Scientist: This site on a TIGR02444 family protein from Ferrimonas is mostly helical, with methionines, leucines and aromatic rings lying among charged and amide side chains. How does a minibinder cover the greasy parts while satisfying the polar ones?

The target sequence is MITLQEFAAFSDKIWSQNQARTTALTLQDQHHIEPNLLLLALYLEQRHLYLNESQYRQLQQAQQSWVDSMLQPYRQLRKLAKQNLAEGDYRQMLAVELALERRSQQLIIRHLNGVSYAEDGDNFGAFLASQQLEVHLLPGTLLEQLGQLFSCTEPSLPTYDLR

The starting binder is DDDILKLVNLFADSKNKDEVFDEIDKSDLSEELKKALKYPFSIMFAINSLKKYPNLTYDEFKKKFDELLGGKYNFSEQFYEAAYKIKKQLSKQ

Predicted complex (target, then binder):
């Protein structure tokens, strides 16, 4: 069973990496992809646990009402309010935004308590398909960055070398 | 972080703005963070109050939205458009 604390800790580690953060924000801002679903796919890949496209769609649905009603509007409001807030107040709005993202993570983890994982699969492919992303329509640099993220979540041992 | 998440969950589950704001005020959070929570929550409560009127025009929405917020904020046209889109999406539910 994956806990919220474990997933949040992994998420914070990934967010501390400049390249990973930039990639996730590009997906969020330009492709309307929730970072928490990408972060989950990366975490499951690290754990050698796999979900299919339908399961990723169900996870997206589990957070979708919260994303639509609060999280995505809050992001828009925070960015538009920036002109009216002192820098310190704006940074506090960013901290609140993190808490709103934690609720998305909580909704995802709650849904995961009822799923069965596969021991083999392709989290990257299933994630992309679940978001209805046509791979050929994404910038090649974005696809390369995503591929690097999924490769870098592998254990310290290369997959090929120990099979 | 845990205290803020509890307030966010209360906001998500509550239909009563006063209940949520009372709990924010009771919290150990800094005054700056309390303000940061109340700003978006006030706006979202106003939008949710208006979702029951699915046929509001944009201009009617802006007027009622400002009335609910007491005229405290100077929103851009882009902000009103975003708020109106959010309201329309919620009215479809």
């Amino acid at each position: 069973m994956i806990t919220l604390q474990e997933f949040a800790a992994f998420s914070d580690k990934i967010w501390s990496q400049n390249q990973a953060r930039t990639t996730a924000l590009t997906l969020q801002d330009q492709h309307h992809i929730e970072p928490n679903l990408l972060l989950l796919a990366l975490y499951l890949e690290q754990r050698h646990l796999y979900l299919n496209e339908s399961q990723y769609r169900q996870l997206q649905q589990a957070q979708q009402s919260w994303v639509d009603s609060m999280l995505q509007p809050y992001r828009q409001l925070r960015k538009l309010a920036k002109q009216n807030l002192a820098e310190g107040d704006y940074r506090q709005m960013l901290a609140v935004e993190l808490a709103l993202e934690r609720r998305s993570q909580q909704l995802i983890i709650r849904h995961l308590n009822g799923v069965s994982y596969a021991e083999d699969g392709d989290n990257f492919g299933a994630f992309l398909a679940s978001q209805q992303l046509e791979v050929h329509l994404l910038p090649g640099t974005l696809l390369e960055q995503l591929g690097q993220l999924f490769s870098c979540t592998e254990p310290s041992l290369p997959t090929y070398d120990l099979r | 972080d845990d205290d803020i998440l509890k307030l966010v969950n209360l906001f998500a589950d509550s239909k009563n703005k006063d209940e949520v704001f009372d709990e924010i005020d009771k919290s150990d959070l800094s005054e700056e963070l309390k303000k940061a929570l109340k700003y978006p929550f006030s706006i979202m409560f106003a939008i949710n109050s208006l979702k029951k009127y699915p046929n509001l025009t944009y201009d009617e929405f802006k007027k009622k939205f400002d009335e609910l917020l007491g005229g405290k904020y100077n929103f851009s046209e882009q902000f009103y458009e975003a708020a109106y889109k959010i309201k329309k999406q919620l009215s479809k539910q």

Colleague: It lays its first, third and fifth helices against the site. The structures, and every verdict on whether a mutation helps, harms or preserves binding, come from computation rather than measurement.

Scientist: Is the binder's Ala83 to Leu a neutral mutation as far as binding goes?

Colleague: No, it's predicted to be detrimental. Ala83, in the fifth helix, has no steady contact with the target, and with leucine the complex has no reliable modelled arrangement. There may be too little room for the larger side chain. The starting design remains our reference, the best so far.

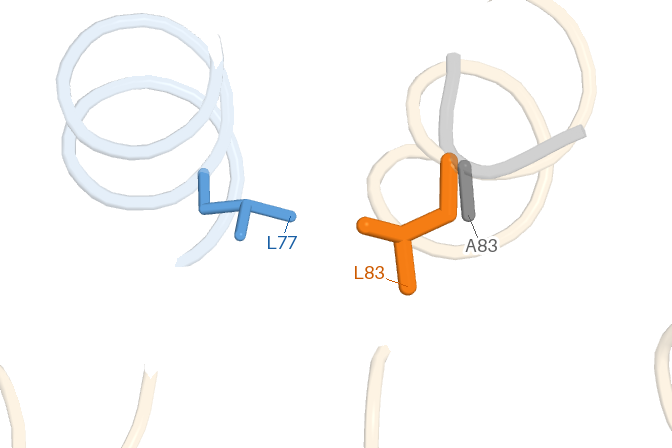
Ala83 to Leu, overlaid on the earlier pose near target Leu77, with the old side chain gray, the new one orange and target residues blue. Dashes in these pictures mark polar contacts in a single prediction; the discussion ignores those that don't recur across predictions.

Scientist: Would Ala36 to Ile hurt the binder's grip?

Colleague: Yes, the predicted grip is far weaker. Ala36, in the third helix, rests against target Gln92, while the isoleucine design finds no dependable pose. A methyl group lets helices approach closely, and a branched side chain probably holds them apart. Alanine stays.

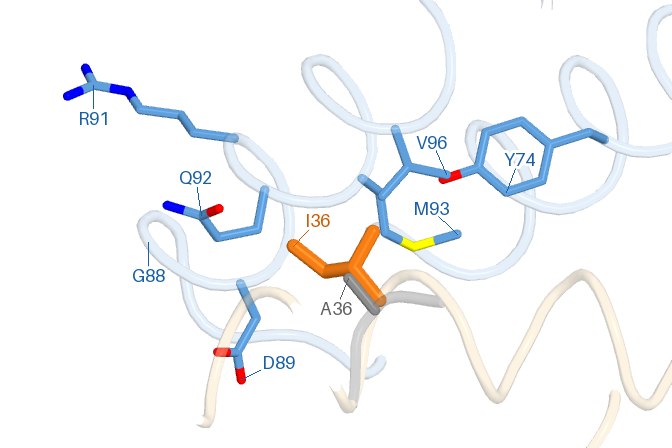
Ala36 to Ile, overlaid on the earlier pose, with target residues including Tyr74, Gln92, Met93 and Val96.

Scientist: Which better describes the design with Leu33 to Gln, a stronger binder than the reference or a weaker one?

Colleague: A stronger one, by prediction. Leu33, in the third helix, only grazes target Gln92 and Val96, and glutamine grazes just Gln92. Binder Ile4 also loses target Ala99, and binder Phe11 loses target Trp66, so the contacts don't explain the gain. Perhaps an amide suits this edge better. This becomes the reference.

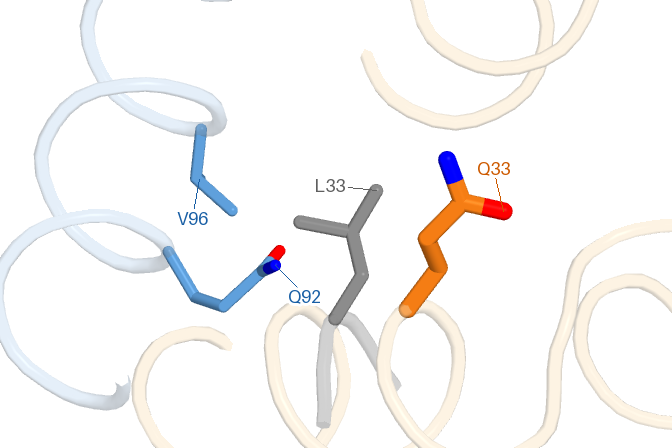
Leu33 to Gln, with target Gln92 and Val96.

Scientist: Is the binder's Gln89 to Glu neutral?

Colleague: Yes, it's predicted to be about neutral. The glutamine, in the fifth helix, brushes target Gln76, and glutamate has no lasting contact. So faint a touch seems to contribute little, and the reference is unchanged.

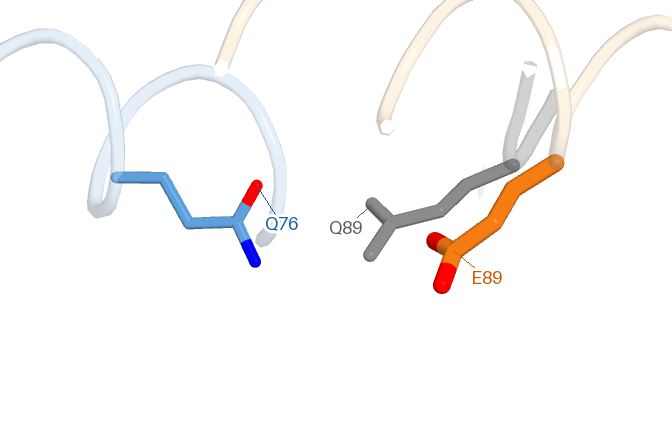
Gln89 to Glu, with target Gln76.

Scientist: Would Asn9 to Val loosen the binder's hold?

Colleague: Yes, binding is expected to weaken. From the first helix, Asn9 hydrogen-bonds to target Arg103 and Gln106. Valine lies against Arg103 but cannot make those bonds, and binder Val8 and Ala12 lose contact with that arginine.

New contacts appear elsewhere, from binder Tyr39, Ile43 and Gln89 to target Leu85, Leu77 and Gln76 respectively, but apparently don't compensate. Asparagine stays.

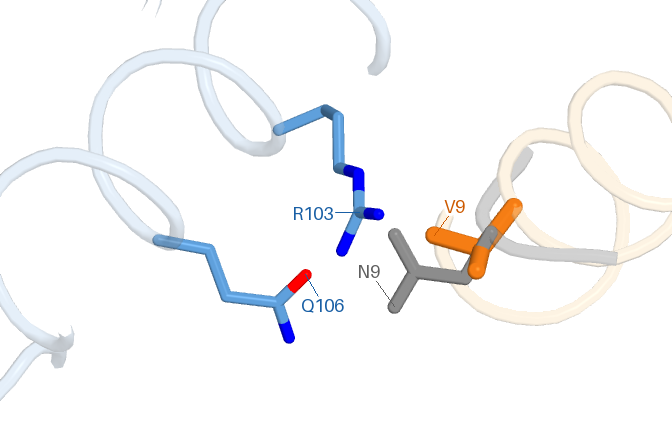
Asn9 to Val, with target Arg103 and Gln106.

Scientist: Does Val8 to Trp make a stronger binder or a weaker one?

Colleague: A much weaker one, as modelled. Val8, in the first helix, nestles among target Trp66, Ala99, Leu100 and Arg103. With tryptophan, no convincing pose emerges. Valine probably fills that hollow already, leaving no space for a double ring, so it is retained.

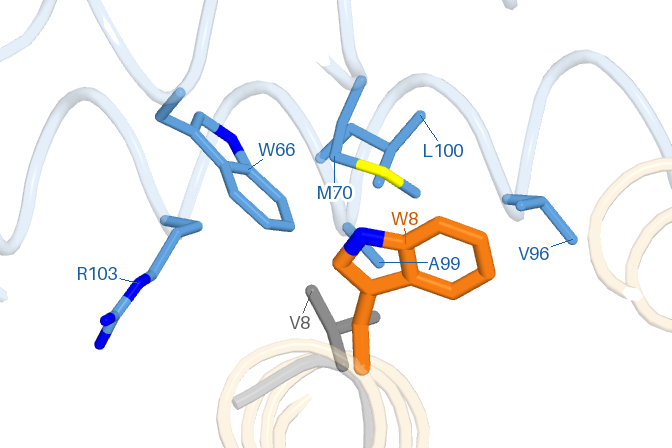
Val8 to Trp, with target Trp66, Met70, Val96, Ala99, Leu100 and Arg103.

Scientist: Is the binder's Asn9 to Ala a neutral mutation?

Colleague: No, it's computed to be detrimental. Both hydrogen bonds disappear, and alanine scarcely reaches target Arg103. Binder Val8 and Ala12 again lose that arginine, suggesting that asparagine holds it where they can pack against it. The reference stands.

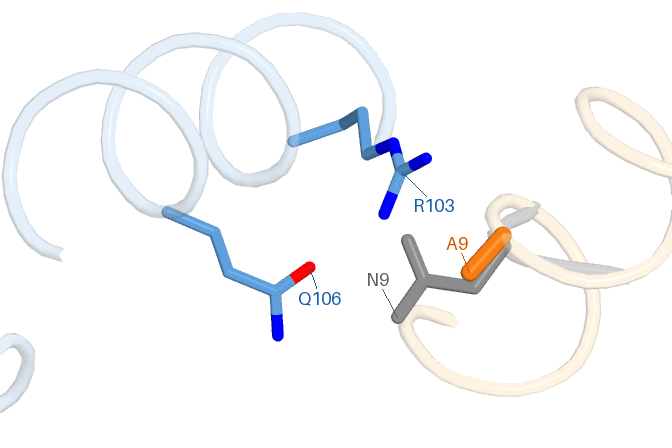
Asn9 to Ala, with target Arg103 and Gln106.

Scientist: Would Asn9 to Ser hurt the binder's grip?

Colleague: Yes, predicted binding weakens. Serine has a hydroxyl but is shorter, and it merely skims target Arg103 and Gln106. Binder Val8 and Ala12 lose Arg103 here too, although binder Ile4 regains target Ala99 and binder Lys35 pairs with target Asp89. Polarity seems insufficient without the right reach, and Asn9 remains.

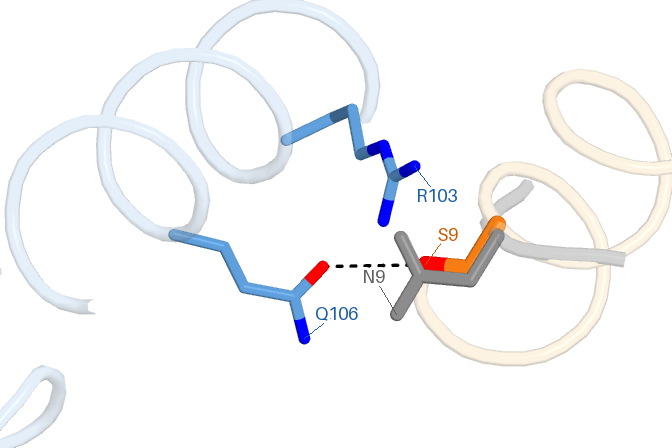
Asn9 to Ser, with target Arg103 and Gln106.

Scientist: Is the design with Asn16 to Asp stronger or weaker than the reference?

Colleague: Neither; it's predicted to bind about equally. This position lies in a binder loop, where neither residue keeps contact with the target. The added charge presumably faces solvent, and the mutation isn't carried forward.

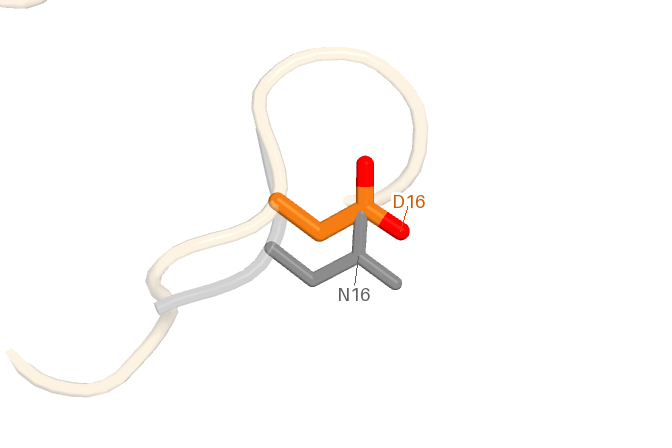
Asn16 to Asp, with no target residue near enough to be drawn.

Scientist: Is the binder's Pro40 to Thr neutral for binding?

Colleague: No, it's predicted to be highly beneficial. Pro40, in the third helix, sits against target Tyr74 and Val96. Threonine keeps both contacts and adds a hydrogen bond to Tyr74. Binder Ile4 also regains target Ala99, binder Glu32 meets target Gln92, and binder Lys35 forms a salt bridge with target Asp89.

Threonine offers both a methyl group and a hydroxyl, which plausibly suits a tyrosine beside a valine. Removing proline may also let the helix settle. This is the new reference.

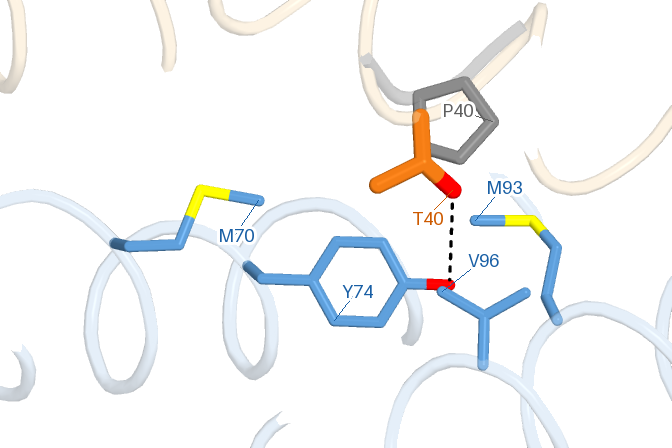
Pro40 to Thr, with target Met70, Tyr74, Met93 and Val96.

Scientist: Would Gln78 to Lys weaken the binder's hold?

Colleague: No, modelled binding holds about steady. Gln78, in the fifth helix, lightly touches target Leu80 and Gln83, and lysine keeps only the touch on Leu80. Binder Tyr39 picks up target Leu85. Either long polar side chain seems acceptable at this rim, and we keep the reference.

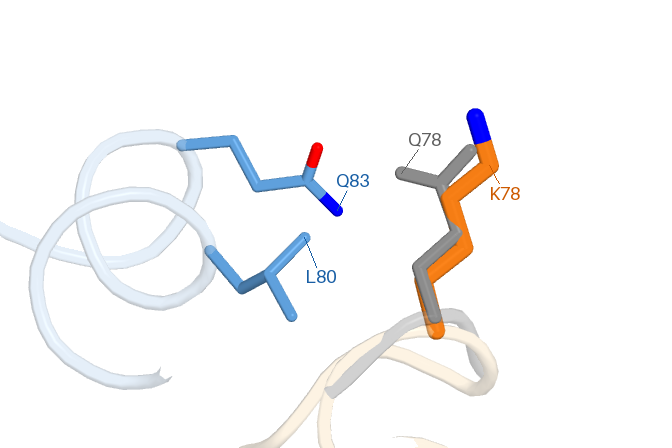
Gln78 to Lys, with target Leu80 and Gln83.

Scientist: Which describes the binder with Ser76 to Ala, stronger or weaker?

Colleague: Far weaker, in the prediction. Ser76, in a loop, just brushes target Gln83 and Asn84, and alanine brushes only Asn84. Farther away, binder Thr40 loses its hydrogen bond to target Tyr74, binder Lys35 its salt bridge to target Asp89, and binder Leu90 its contact with target Ser69. Binder Ala82 and Ile86 gain target Leu80 and Gln76.

Serines often stabilize the start of a helix, so losing this hydroxyl may shift how the binder sits. Serine stays.

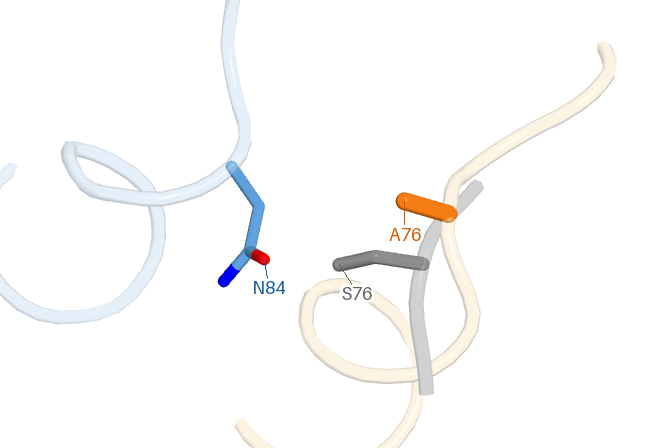
Ser76 to Ala, with the old binder overlaid on the new pose near target Asn84.

Scientist: Is the binder's Asn9 to Met neutral?

Colleague: No, it's predicted to be severely detrimental. Methionine reaches target Arg103 but replaces neither hydrogen bond. Binder Leu5, Val8 and Ala12 all lose that arginine, while binder Ile86 gains target Gln76. Together with valine, alanine and serine, this suggests that the amide's hydrogen bonds organize the patch. The reference keeps Asn9.

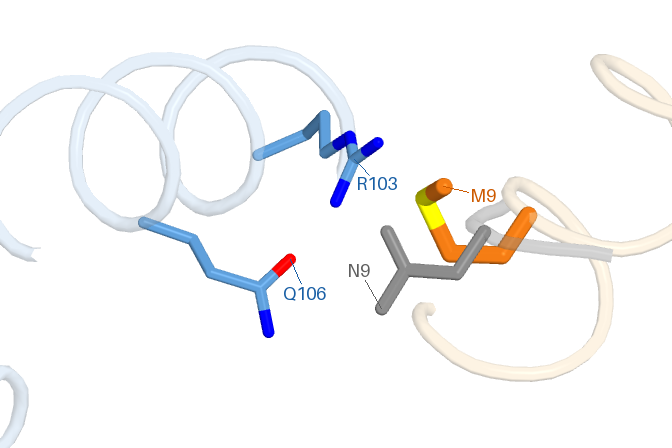
Asn9 to Met, with target Arg103 and Gln106.

Scientist: Would Gln33 to Asn hurt the binder's grip?

Colleague: Yes, it's expected to weaken it. Both amides make only glancing contact with target Gln92, but binder Lys35 loses its salt bridge to target Asp89, while binder Ile86 gains target Gln76. Asparagine is shorter and less comfortable in a helix, which could unsettle that stretch. Polarity alone doesn't seem to account for glutamine's advantage, and Gln33 stays.

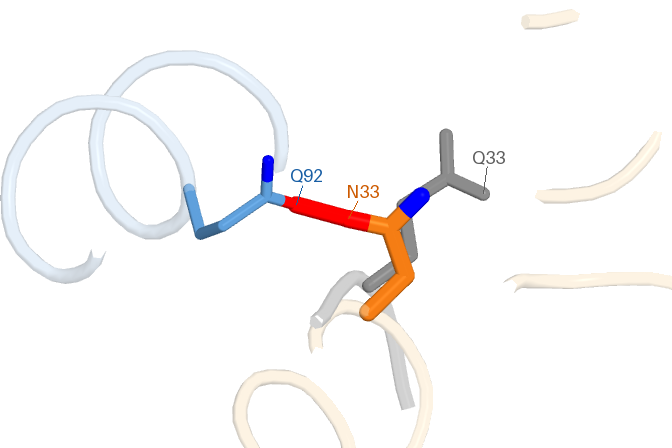
Gln33 to Asn, with target Gln92.

Scientist: Does Phe11 to Leu give a stronger binder or a weaker one?

Colleague: A weaker one, as computed. Both side chains lie against target Met70 from the first helix, so the contacts alone don't explain it. A broad aromatic face may cover methionine better, or support the binder's own core. Phenylalanine is retained.

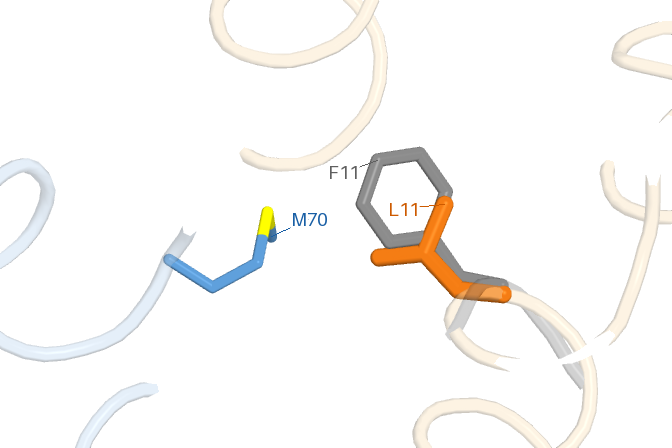
Phe11 to Leu, with target Met70.

Scientist: Is the binder's Ser49 to Thr a neutral mutation?

Colleague: No, it's predicted to be beneficial. Neither residue, in the third helix, makes steady contact with the target, so the interface offers no explanation. The extra methyl group might improve packing within the binder. This design becomes the reference.

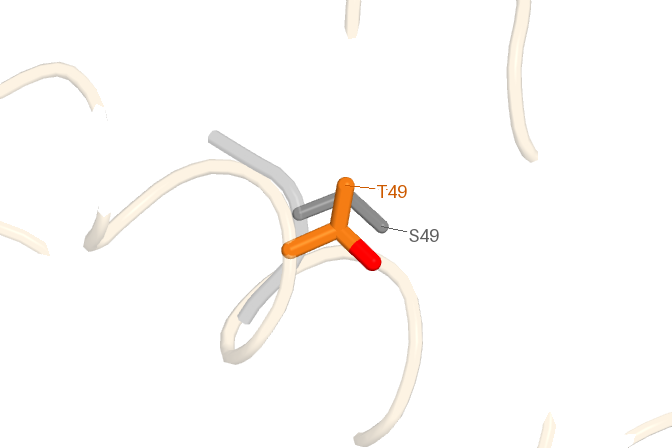
Ser49 to Thr, with no target residue near enough to be drawn.

Scientist: On this reference, would Ala83 to Leu hurt the binder's grip?

Colleague: Yes, the predicted loss is large. Alanine now grazes target Leu77, leucine presses against it, and binder Gln78 gains contact with target Leu80. Despite the added contact, leucine fares badly on both backgrounds, which suggests that its bulk disturbs the seating of the fifth helix. Alanine stays.

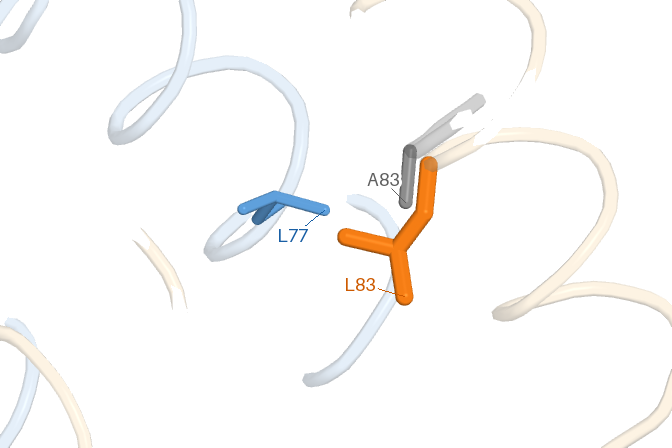
Ala83 to Leu, with target Leu77.

Scientist: Is the binder with Phe11 to His stronger or weaker than the reference?

Colleague: Much weaker, by prediction, so the reference stands. Histidine still contacts target Met70, but its ring is smaller and more polar. Since leucine also falls short, the position seems to need both size and hydrophobicity.

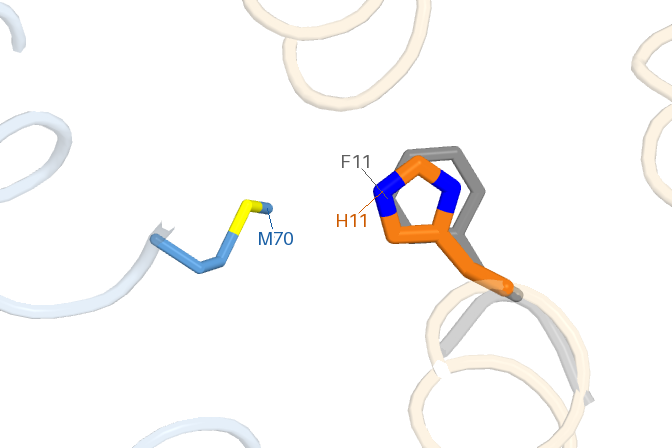
Phe11 to His, with target Met70.

Scientist: Which design comes out best overall?

Colleague: The one combining Leu33 to Gln, Pro40 to Thr and Ser49 to Thr. It is predicted to bind far better than the starting design, with a confidently modelled interface.

Its sequence is DDDILKLVNLFADSKNKDEVFDEIDKSDLSEEQKKALKYTFSIMFAINTLKKYPNLTYDEFKKKFDELLGGKYNFSEQFYEAAYKIKKQLSKQ

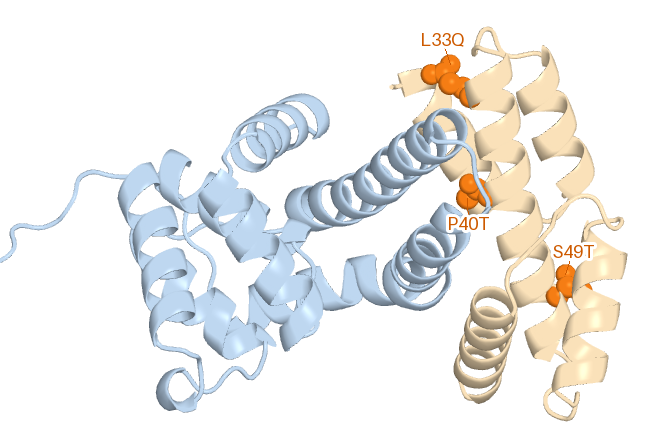
The whole final complex, with the target pale blue, the binder pale orange and side chains that differ from the start as orange spheres.

Scientist: So what does this target want from a binder?

Colleague: In the first helix, the predictions favor a compact Val8 among target Trp66, Ala99 and Leu100, a large nonpolar Phe11 on target Met70, and the Asn9 amide bonding to target Arg103 and Gln106. Binder Asp13 pairs with that same arginine.

In the third helix, they favor a small Ala36 against target Gln92 and Thr40 hydrogen-bonding to target Tyr74, with binder Lys35 bridging to target Asp89. In the fifth, binder Phe79 and Ile86 cover the patch around target Leu77, with a small Ala83 between them. Binder Gln33, Thr49 and Ser76 are also preferred despite little or no direct contact.

The mutations tried at binder positions 16, 78 and 89 make little predicted difference. The predictions argue against adding bulk at 8, 36 or 83, putting a smaller or more polar residue at 11, and giving up the amide at 9 or the hydroxyl at 76.